User: What surface does this antibody Fv cover on its target, a Streptomyces response regulator transcription factor?
Target: MRELSAREREIAHLVGRGLTNKEIGKELFVSSKTVEQHLSHVYEKLALTNRRELRDHVQRGILTQGN
Starting design: VH: EVQLVQSGAEVKKPGDSLKISCKGSGYTFTDYSIGWVRQKPGKGLEWMGIINAETGRKRYSPSSLGQVSISVDKSISTAYLQWSSLKASDTAMYYCARPFRDDDDDPQDMVFDYWGQGTLVTVSS VL: QSVLTQPPSVSAAPGQKVTISCSGSNSNIGYNPVSWYQQLPETAPKLLIYEDKKLSSGIPDRFSGSKSGTSATLGITGLQTGDEADYYCGTWDDDIVGIVFGTGTKVTVL

The predicted pose of the binder on its target:
């Protein structure tokens, strides 16, 4: 499994909490466009296809173990 | 007109405390974050941190975390940068800056389109 | 570390073109929008370019920005004595989770 950057981990955890791209952007001081671009990289790195799969992935605790 | 007006220059000794200020005007202060950038003598720009003026949520650079405190008082549209114990290596020009915001209602990246005039802090024995 | 590398200085005659490179990595320039700042002597920085190539309000189109891979470039055409300044690139770094600036480039007009 390819390693997420620190930013990508933050975005992934906030997706797991159910935040929208706009809400994530406000939390992390970035635009929602930047959030979406990072999510595309997260999906590729984790071999996921969409936001629901990412939320399920995070909620199973896999990201907290993947340092 | 958007303005960020900073407090005046400071001459301090190692161990002194200090709180410098940045007052925003000409815009709704709580709609924007305030970032802090330092520039040591003869050196380039170094980002220190950013604070959401409405919520007080903040983020520090690794080098600033635990070294300074960023805060706001939104009732007077003012952001602060504060040290409990200055070091000689804190000698620098300190700028506050406001992130760029497009006409959209989206969050903004940390791209600074308005800057304060700077506060020179000199720390020496 | 997470430092954006720029040439220390560039120079050219009035009316000529200079370019300033900014070299980084995927975690910063590669994945994040790049901005450029001008710092005239003894003044605060001024935003020139944001989102890689967009001009900030009031900036003449003699200034241009571009990005390829993990490198960004600022171009200044029609060089004027008023362009003598330090220039910094800046972008977000996903690993630091914060802003990083370039090392700075001094432009001298000959």
């Amino acid at each position: 499994m390819r390693e997420l950057s620190a930013r990508e981990r933050e975005i992934a955890h906030l997706v797991g909490r159910g935040l929208t791209n706009k809400e994530i952007g406000k939390e992390l001081f970035v635009s929602s466009k930047t959030v979406e671009q990072h999510l595309s990289h997260v999906y590729e790195k984790l071999a996921l296809t969409n936001r629901r799969e990412l939320r399920d992935h995070v909620q199973r605790g896999i990201l907290t173990q993947g340092n | 007109e958007v303005q960020l007006v900073q407090s005046g220059a400071e001459v301090k000794k190692p161990g002194d405390s200090l709180k410098i200020s940045c007052k925003g005007s000409g815009y709704t202060f709580t709609d924007y974050s305030i970032g802090w950038v330092r520039q040591k003598p003869g050196k380039g720009l170094e980002w220190m941190g950013i604070i959401n003026a409405e919520t007080g949520r903040k983020r520090y650079s690794p080098s600033s975390l635990g070294q300074v405190s960023i805060s706001v008082d939104k009732s007077i549209s003012t952001a602060y940068l504060q040290w409990s114990s200055l070091k000689a290596s804190d000698t620098a020009m300190y700028y506050c800056a406001r992130p760029f915001r497009d006409d959209d209602d989206d969050p903004q990246d940390m791209v600074f389109d308005y800057w304060g005039q700077g506060t020179l802090v000199t720390v020496s024995s | 570390q997470s430092v954006l590398t720029q040439p220390p200085s560039v120079s050219a005659a009035p009316g000529q073109k200079v370019t300033i490179s900014c070299s980084g990595s995927n975690s910063n320039i590669g994945y994040n929008p790049v901005s450029w700042y001008q710092q005239l002597p003894e003044t605060a920085p001024k935003l020139l370019i944001y989102e890689d190539k967009k001009l900030s309000s009031g900036i003449p189109d003699r200034f241009s920005g571009s990005k390829s891979g993990t490198s960004a470039t600022l171009g200044i055409t029609g060089l004027q004595t008023g362009d003598e300044a330090d220039y910094y690139c800046g972008t977000w770094d996903d690993d630091i989770v914060g802003i990083v600036f370039g090392t700075g480039t001094k432009v001298t007009v000959l």

Expert: A mostly helical face, taking in Ala6 to Glu10, Lys22 to Thr34 with the Phe29 loop, and His38 and His41. Target residues have no prefix, while H: and L: mark the heavy and light chains, each numbered sequentially. All structures and outcomes here come from computation, not experiment.

User: H:Ile50→Trp/L:Asn32→Asp changes a contact with Phe29 and a hydrogen bond to His38. Would it bind weaker or stronger than the starting design?

Expert: Weaker, most likely. No reliable pose emerges, so the new contacts are unknown. Tryptophan may crowd Phe29.

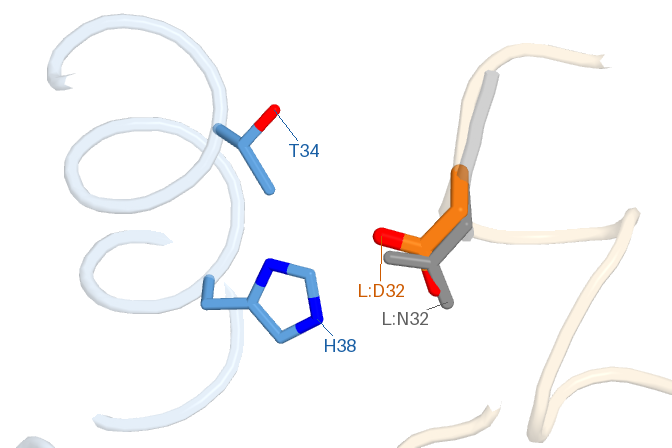
L:Asn32→Asp overlaid on the earlier pose near Thr34 and His38, with the old side chain gray, the new one orange and target residues blue. Only one of the repeated predictions is pictured each time, with dashes for its possible hydrogen bonds; the text follows the consensus of the predictions, so the two can differ.

User: In H:Thr55→Ser/L:Trp92→Phe, the threonine has no stable contact and the tryptophan lies against Arg7. Tighter, looser or the same?

Expert: Much tighter, by prediction, making this the working design. L:Phe92 still meets Arg7, which gains a hydrogen bond from L:Asn32 and a salt bridge from L:Asp94. H:Ser55 stays out of contact. The smaller ring may let Arg7 settle, though neither mutation is isolated.

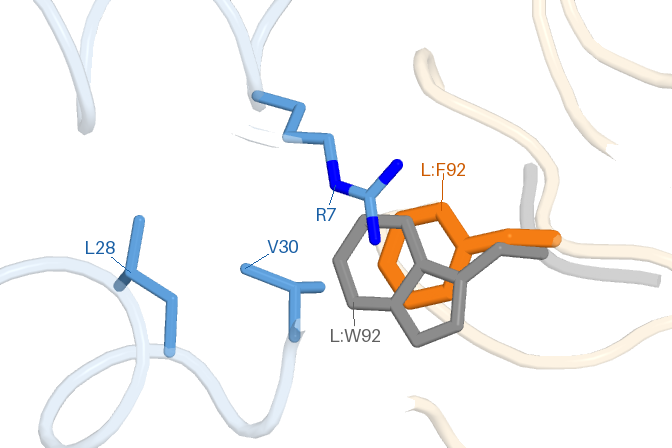
L:Trp92→Phe with Arg7, Leu28 and Val30.

User: H:Pro107 rests on Lys22, Gly25, Lys26, Val30 and Ser31, and L:Val97 on Ala6. Does H:Pro107→Ala/L:Val97→Gly at least match the working design?

Expert: No, it is predicted to fall short. Alanine loses Lys22 and Val30, and glycine only grazes Arg7. Both trims probably give up useful packing.

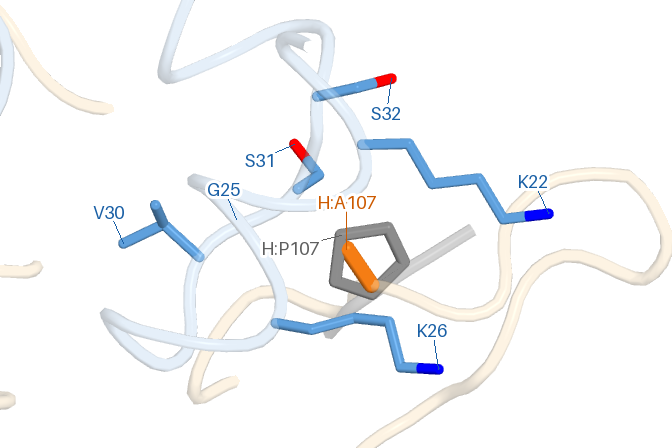
H:Pro107→Ala with Lys22, Gly25, Lys26 and Val30 to Ser32.

User: H:Pro107→His/L:Tyr31→Gly replaces that proline and a tyrosine lying on His41. Is it tolerated?

Expert: No, much of the predicted affinity goes. Both new residues only skim the target, and H:Asp109 loses a hydrogen bond and its packing at Ser31, suggesting a displaced heavy-chain loop.

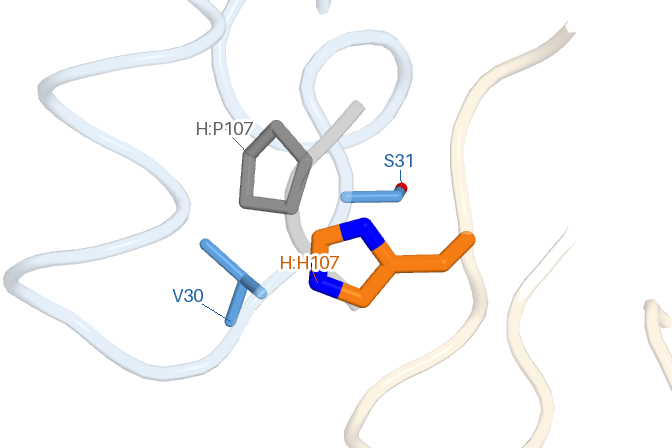
H:Pro107→His near Val30 and Ser31, with the old binder overlaid on the new pose.

User: H:Ile50→Phe/H:Met110→Trp alters two residues touching Phe29. Would this mutant lose grip?

Expert: Yes, its modelled grip loosens greatly, with no dependable pose. The space around Phe29 may be too small for two more rings.

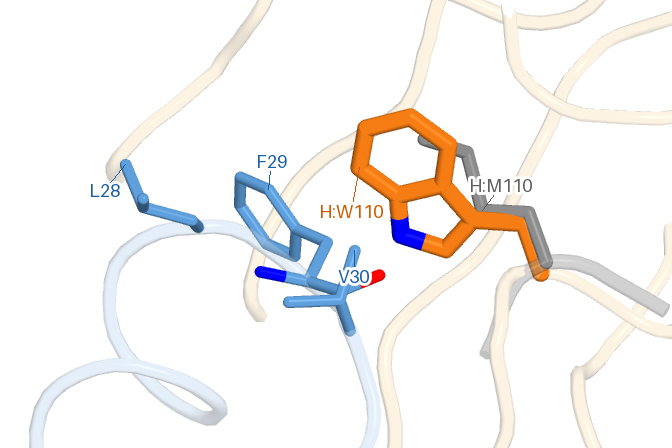
H:Met110→Trp with Leu28, Phe29 and Val30.

User: H:Lys58→Val/L:Tyr31→Ser changes a lysine brushing Phe29 and the tyrosine on His41. Weaker or stronger?

Expert: Weaker, most likely. Valine makes no lasting contact. Serine's backbone hydrogen-bonds to Gln37, which apparently cannot make up for losing the ring on His41 and packing elsewhere.

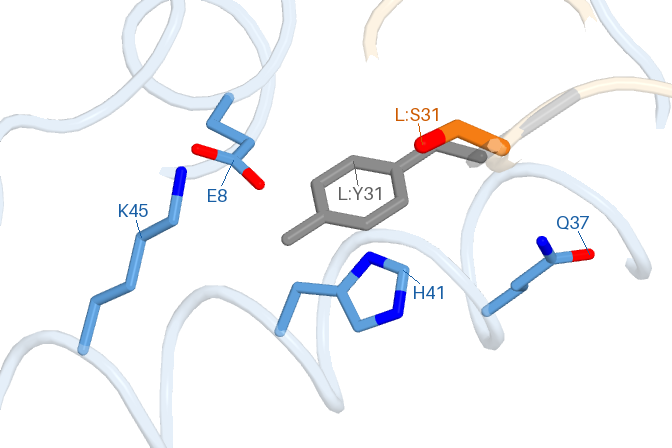
L:Tyr31→Ser with Glu8, Gln37, His41 and Lys45.

User: What is the verdict on H:Asn52→Asp/L:Val97→Leu? The old residues touch Phe29 and Ala6, respectively.

Expert: Tighter, as computed, so it becomes the working design. H:Asp52 keeps Phe29, while L:Leu97 spans Ala6, Arg7 and Glu10, and L:Asp95 gains a hydrogen bond to Ala6's backbone. Leucine's reach plausibly helps, though the aspartate may contribute.

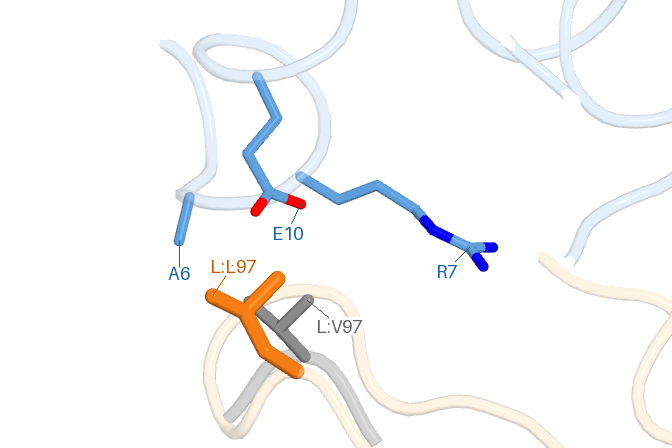
L:Val97→Leu with Ala6, Arg7 and Glu10.

User: H:Arg57 salt-bridges Glu27, touches Phe29 and hydrogen-bonds to the Lys26 and Glu27 backbone; L:Pro33 grazes Thr34. Does H:Arg57→Lys/L:Pro33→Phe equal the working design?

Expert: Yes, it roughly matches in prediction, but is not kept. Lysine retains the salt bridge without the backbone bonds, and phenylalanine meets Lys33 and Gln37. Loss and gain may cancel.

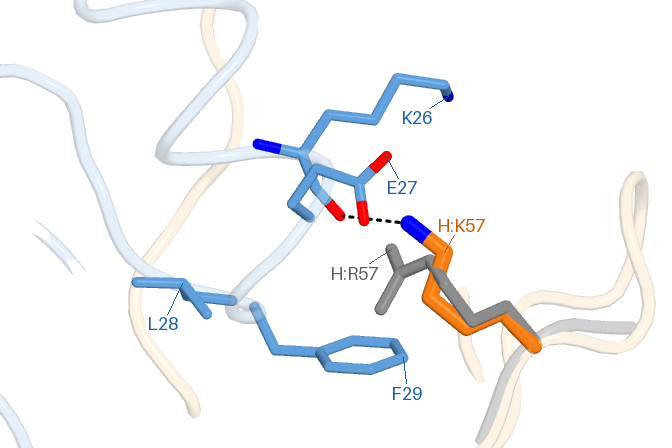
H:Arg57→Lys with Lys26 to Phe29.

User: H:Arg59 pairs with Glu10 and touches Phe29, and L:Leu97 covers Ala6, Arg7 and Glu10. Is H:Arg59→Lys/L:Leu97→Lys tolerated?

Expert: No, predicted affinity drops sharply. The Glu10 salt bridge disappears, H:Lys59 sits near the similarly charged Arg7, and L:Lys97 scarcely reaches Glu10. Charge alone seems a poor substitute for the old shapes.

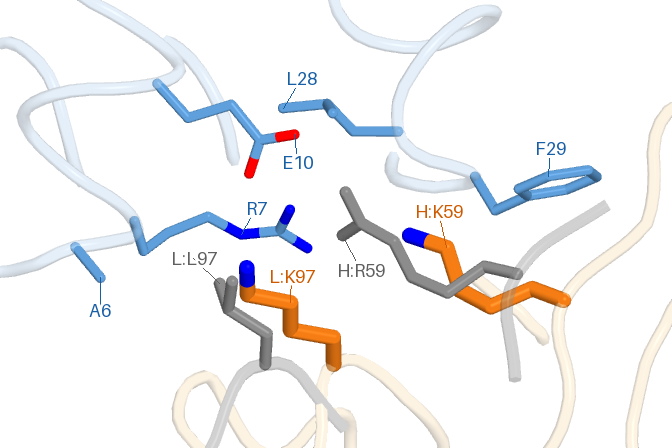
H:Arg59→Lys/L:Leu97→Lys with Ala6, Arg7, Glu10, Leu28 and Phe29.

User: H:Arg57→His/H:Asp109→Lys replaces Glu27's partner and an aspartate hydrogen-bonded to Ser31 and Thr34. Would the grip loosen?

Expert: Yes, greatly, by prediction, and the pose becomes uncertain. Lysine cannot accept those hydroxyls' hydrogen bonds, and mostly neutral histidine probably pairs poorly with Glu27.

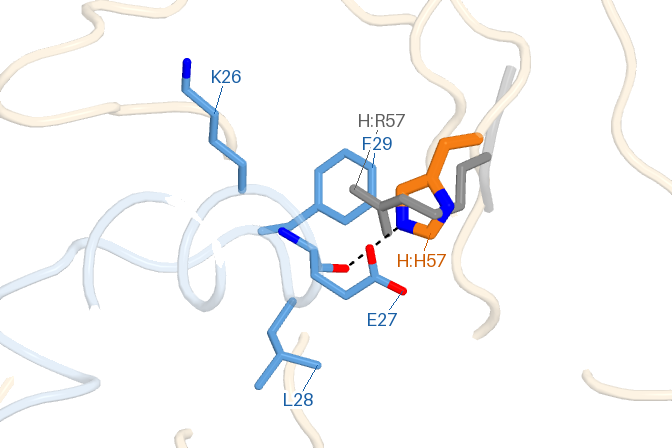
H:Arg57→His with Lys26 to Phe29.

User: In H:Asp106→Glu/L:Gly98→Ser, the aspartate hydrogen-bonds to Ser32 and the glycine has no stable contact. Weaker or stronger?

Expert: Stronger, most likely, and this is now the working design. The contacts do not explain it: glutamate merely brushes Lys22 and Ser32, serine makes no steady contact, and L:Asp95 loses its bond to Ala6.

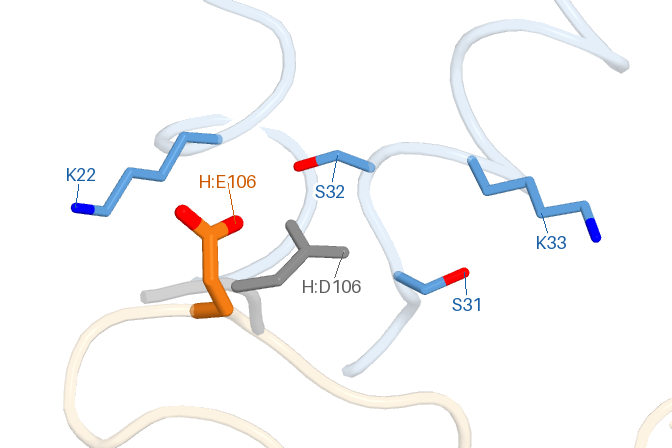
H:Asp106→Glu with Lys22 and Ser31 to Lys33.

User: H:Glu106→Thr/H:Pro107→Trp changes that glutamate and the proline, now on Lys22, Gly25 and Lys26. Tighter, looser or the same?

Expert: Looser, as modelled. Threonine loses contact and tryptophan only skims Ser31 and Ser32, perhaps too bulky for proline's place against the helix.

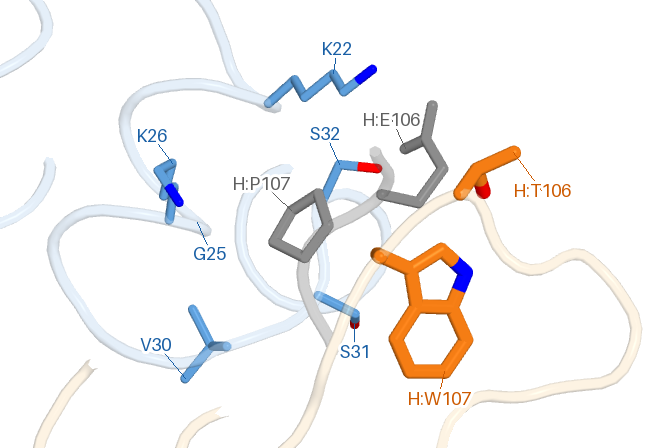
H:Glu106→Thr/H:Pro107→Trp with Lys22, Gly25, Lys26 and Val30 to Ser32.

User: H:Ile50→Lys/L:Phe92→Arg replaces residues against Phe29 and Arg7. Is it at least as good as the working design?

Expert: No, it is predicted to fall far short, with no trustworthy pose. It probably puts one charge against a hydrophobic ring and another beside positive Arg7.

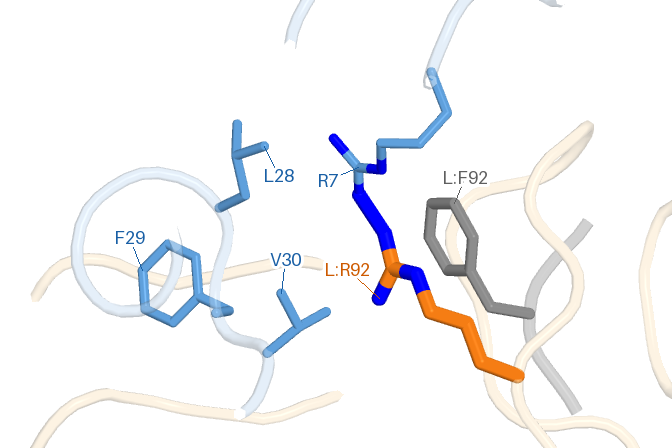
L:Phe92→Arg with Arg7 and Leu28 to Val30.

User: H:Ile51 lightly touches Phe29, and L:Asp95 does the same to Ser5 and Ala6. Is H:Ile51→Lys/L:Asp95→Arg tolerated?

Expert: Yes, with predicted affinity about unchanged, so the working design stays. Lysine makes no steady contact and arginine grazes Ala6. Both positions seem too peripheral for charge to matter much.

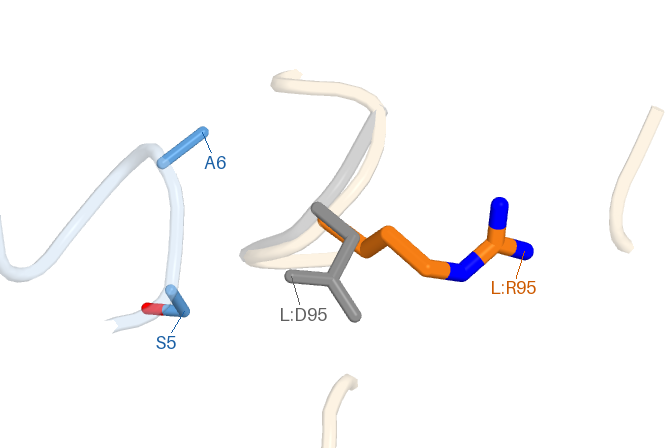
L:Asp95→Arg with Ser5 and Ala6.

User: H:Ile51→Phe/L:Phe92→His changes the same isoleucine and the ring on Arg7. Would it lose grip?

Expert: No, its computed grip stays about the same, and it is not adopted. H:Phe51 is out of contact, while histidine lies against Arg7 and hydrogen-bonds to it, suggesting another small ring can serve. H:Asp105 gains salt bridges to Lys22 and Lys26, but H:Arg57 loses its Lys26 bond.

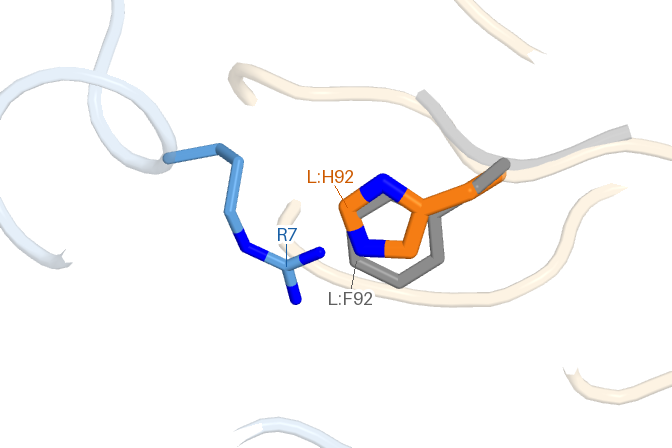
L:Phe92→His with Arg7.

User: H:Asp105→Tyr/H:Pro107→Arg replaces an aspartate whose backbone bonds to Lys22, and the proline on that helix. Weaker or stronger?

Expert: Weaker, most likely. Tyrosine loses contact and arginine shifts to Phe29. A more positive loop may suit Lys22 and Lys26 poorly.

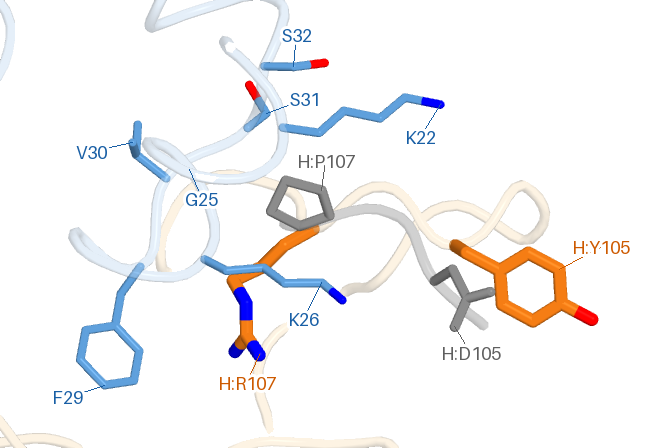
H:Asp105→Tyr/H:Pro107→Arg with Lys22, Gly25, Lys26 and Phe29 to Ser32.

User: H:Pro107→Gln/L:Asn32→Gln changes that proline and an asparagine now brushing Arg7, Thr34 and His38. What is the verdict?

Expert: Looser, by prediction. L:Gln32 hydrogen-bonds to His38 and H:Gln107 touches Gly25, Lys26, Phe29 and Val30, but leaves Lys22. H:Asp109 stops packing against Ser31, as in several other proline mutants, so proline may shape the loop.

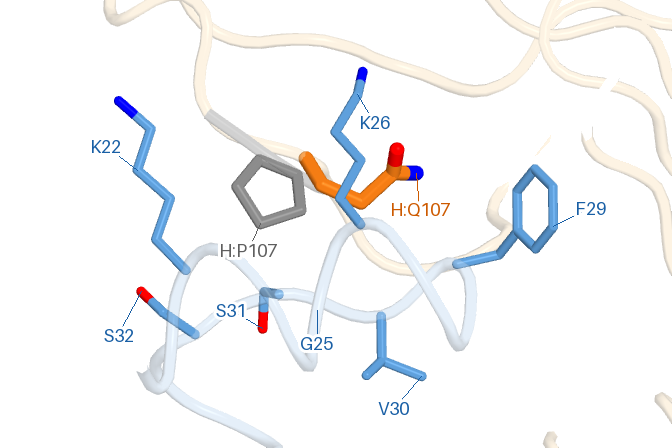
H:Pro107→Gln with Lys22, Gly25, Lys26 and Phe29 to Ser32.

User: Which design is best overall?

Expert: The one carrying H:Asn52→Asp/H:Thr55→Ser/H:Asp106→Glu/L:Trp92→Phe/L:Val97→Leu/L:Gly98→Ser, predicted to bind far better than the start.
Final design: VH: EVQLVQSGAEVKKPGDSLKISCKGSGYTFTDYSIGWVRQKPGKGLEWMGIIDAESGRKRYSPSSLGQVSISVDKSISTAYLQWSSLKASDTAMYYCARPFRDDDDEPQDMVFDYWGQGTLVTVSS VL: QSVLTQPPSVSAAPGQKVTISCSGSNSNIGYNPVSWYQQLPETAPKLLIYEDKKLSSGIPDRFSGSKSGTSATLGITGLQTGDEADYYCGTFDDDILSIVFGTGTKVTVL

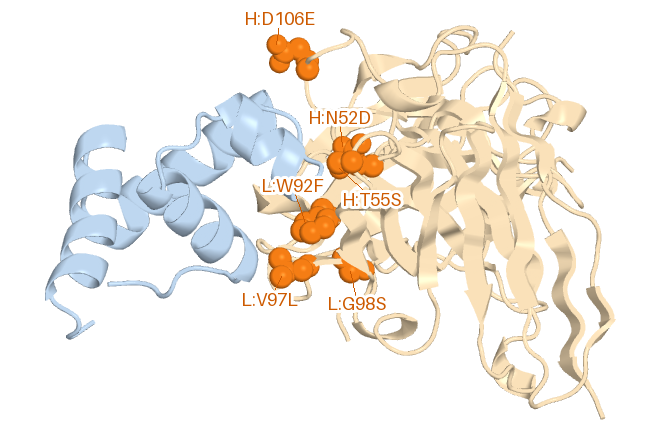
The whole final complex, with the target pale blue, the binder pale orange and side chains that differ from the start as orange spheres.

User: What does this target want from a binder?

Expert: Mutations came in pairs, so individual roles are inferred. Around Phe29, the predictions favor nonaromatic hydrophobic side chains, H:Ile50 and H:Met110. Around Arg7, they favor a small ring at L:92, leucine at L:97 and L:Asp94, which also bonds to His38. Glu27 suits arginine or lysine at H:57, and Glu10 suits H:Arg59. They also favor keeping H:Pro107 against the Lys22 helix, H:Asp109 on Ser31 and Thr34, and L:Tyr31 on His41.

They disfavor extra bulk or charge at H:50, positive side chains at L:92, L:97 or H:109, shrinking L:Tyr31 or L:97, and replacing H:Pro107.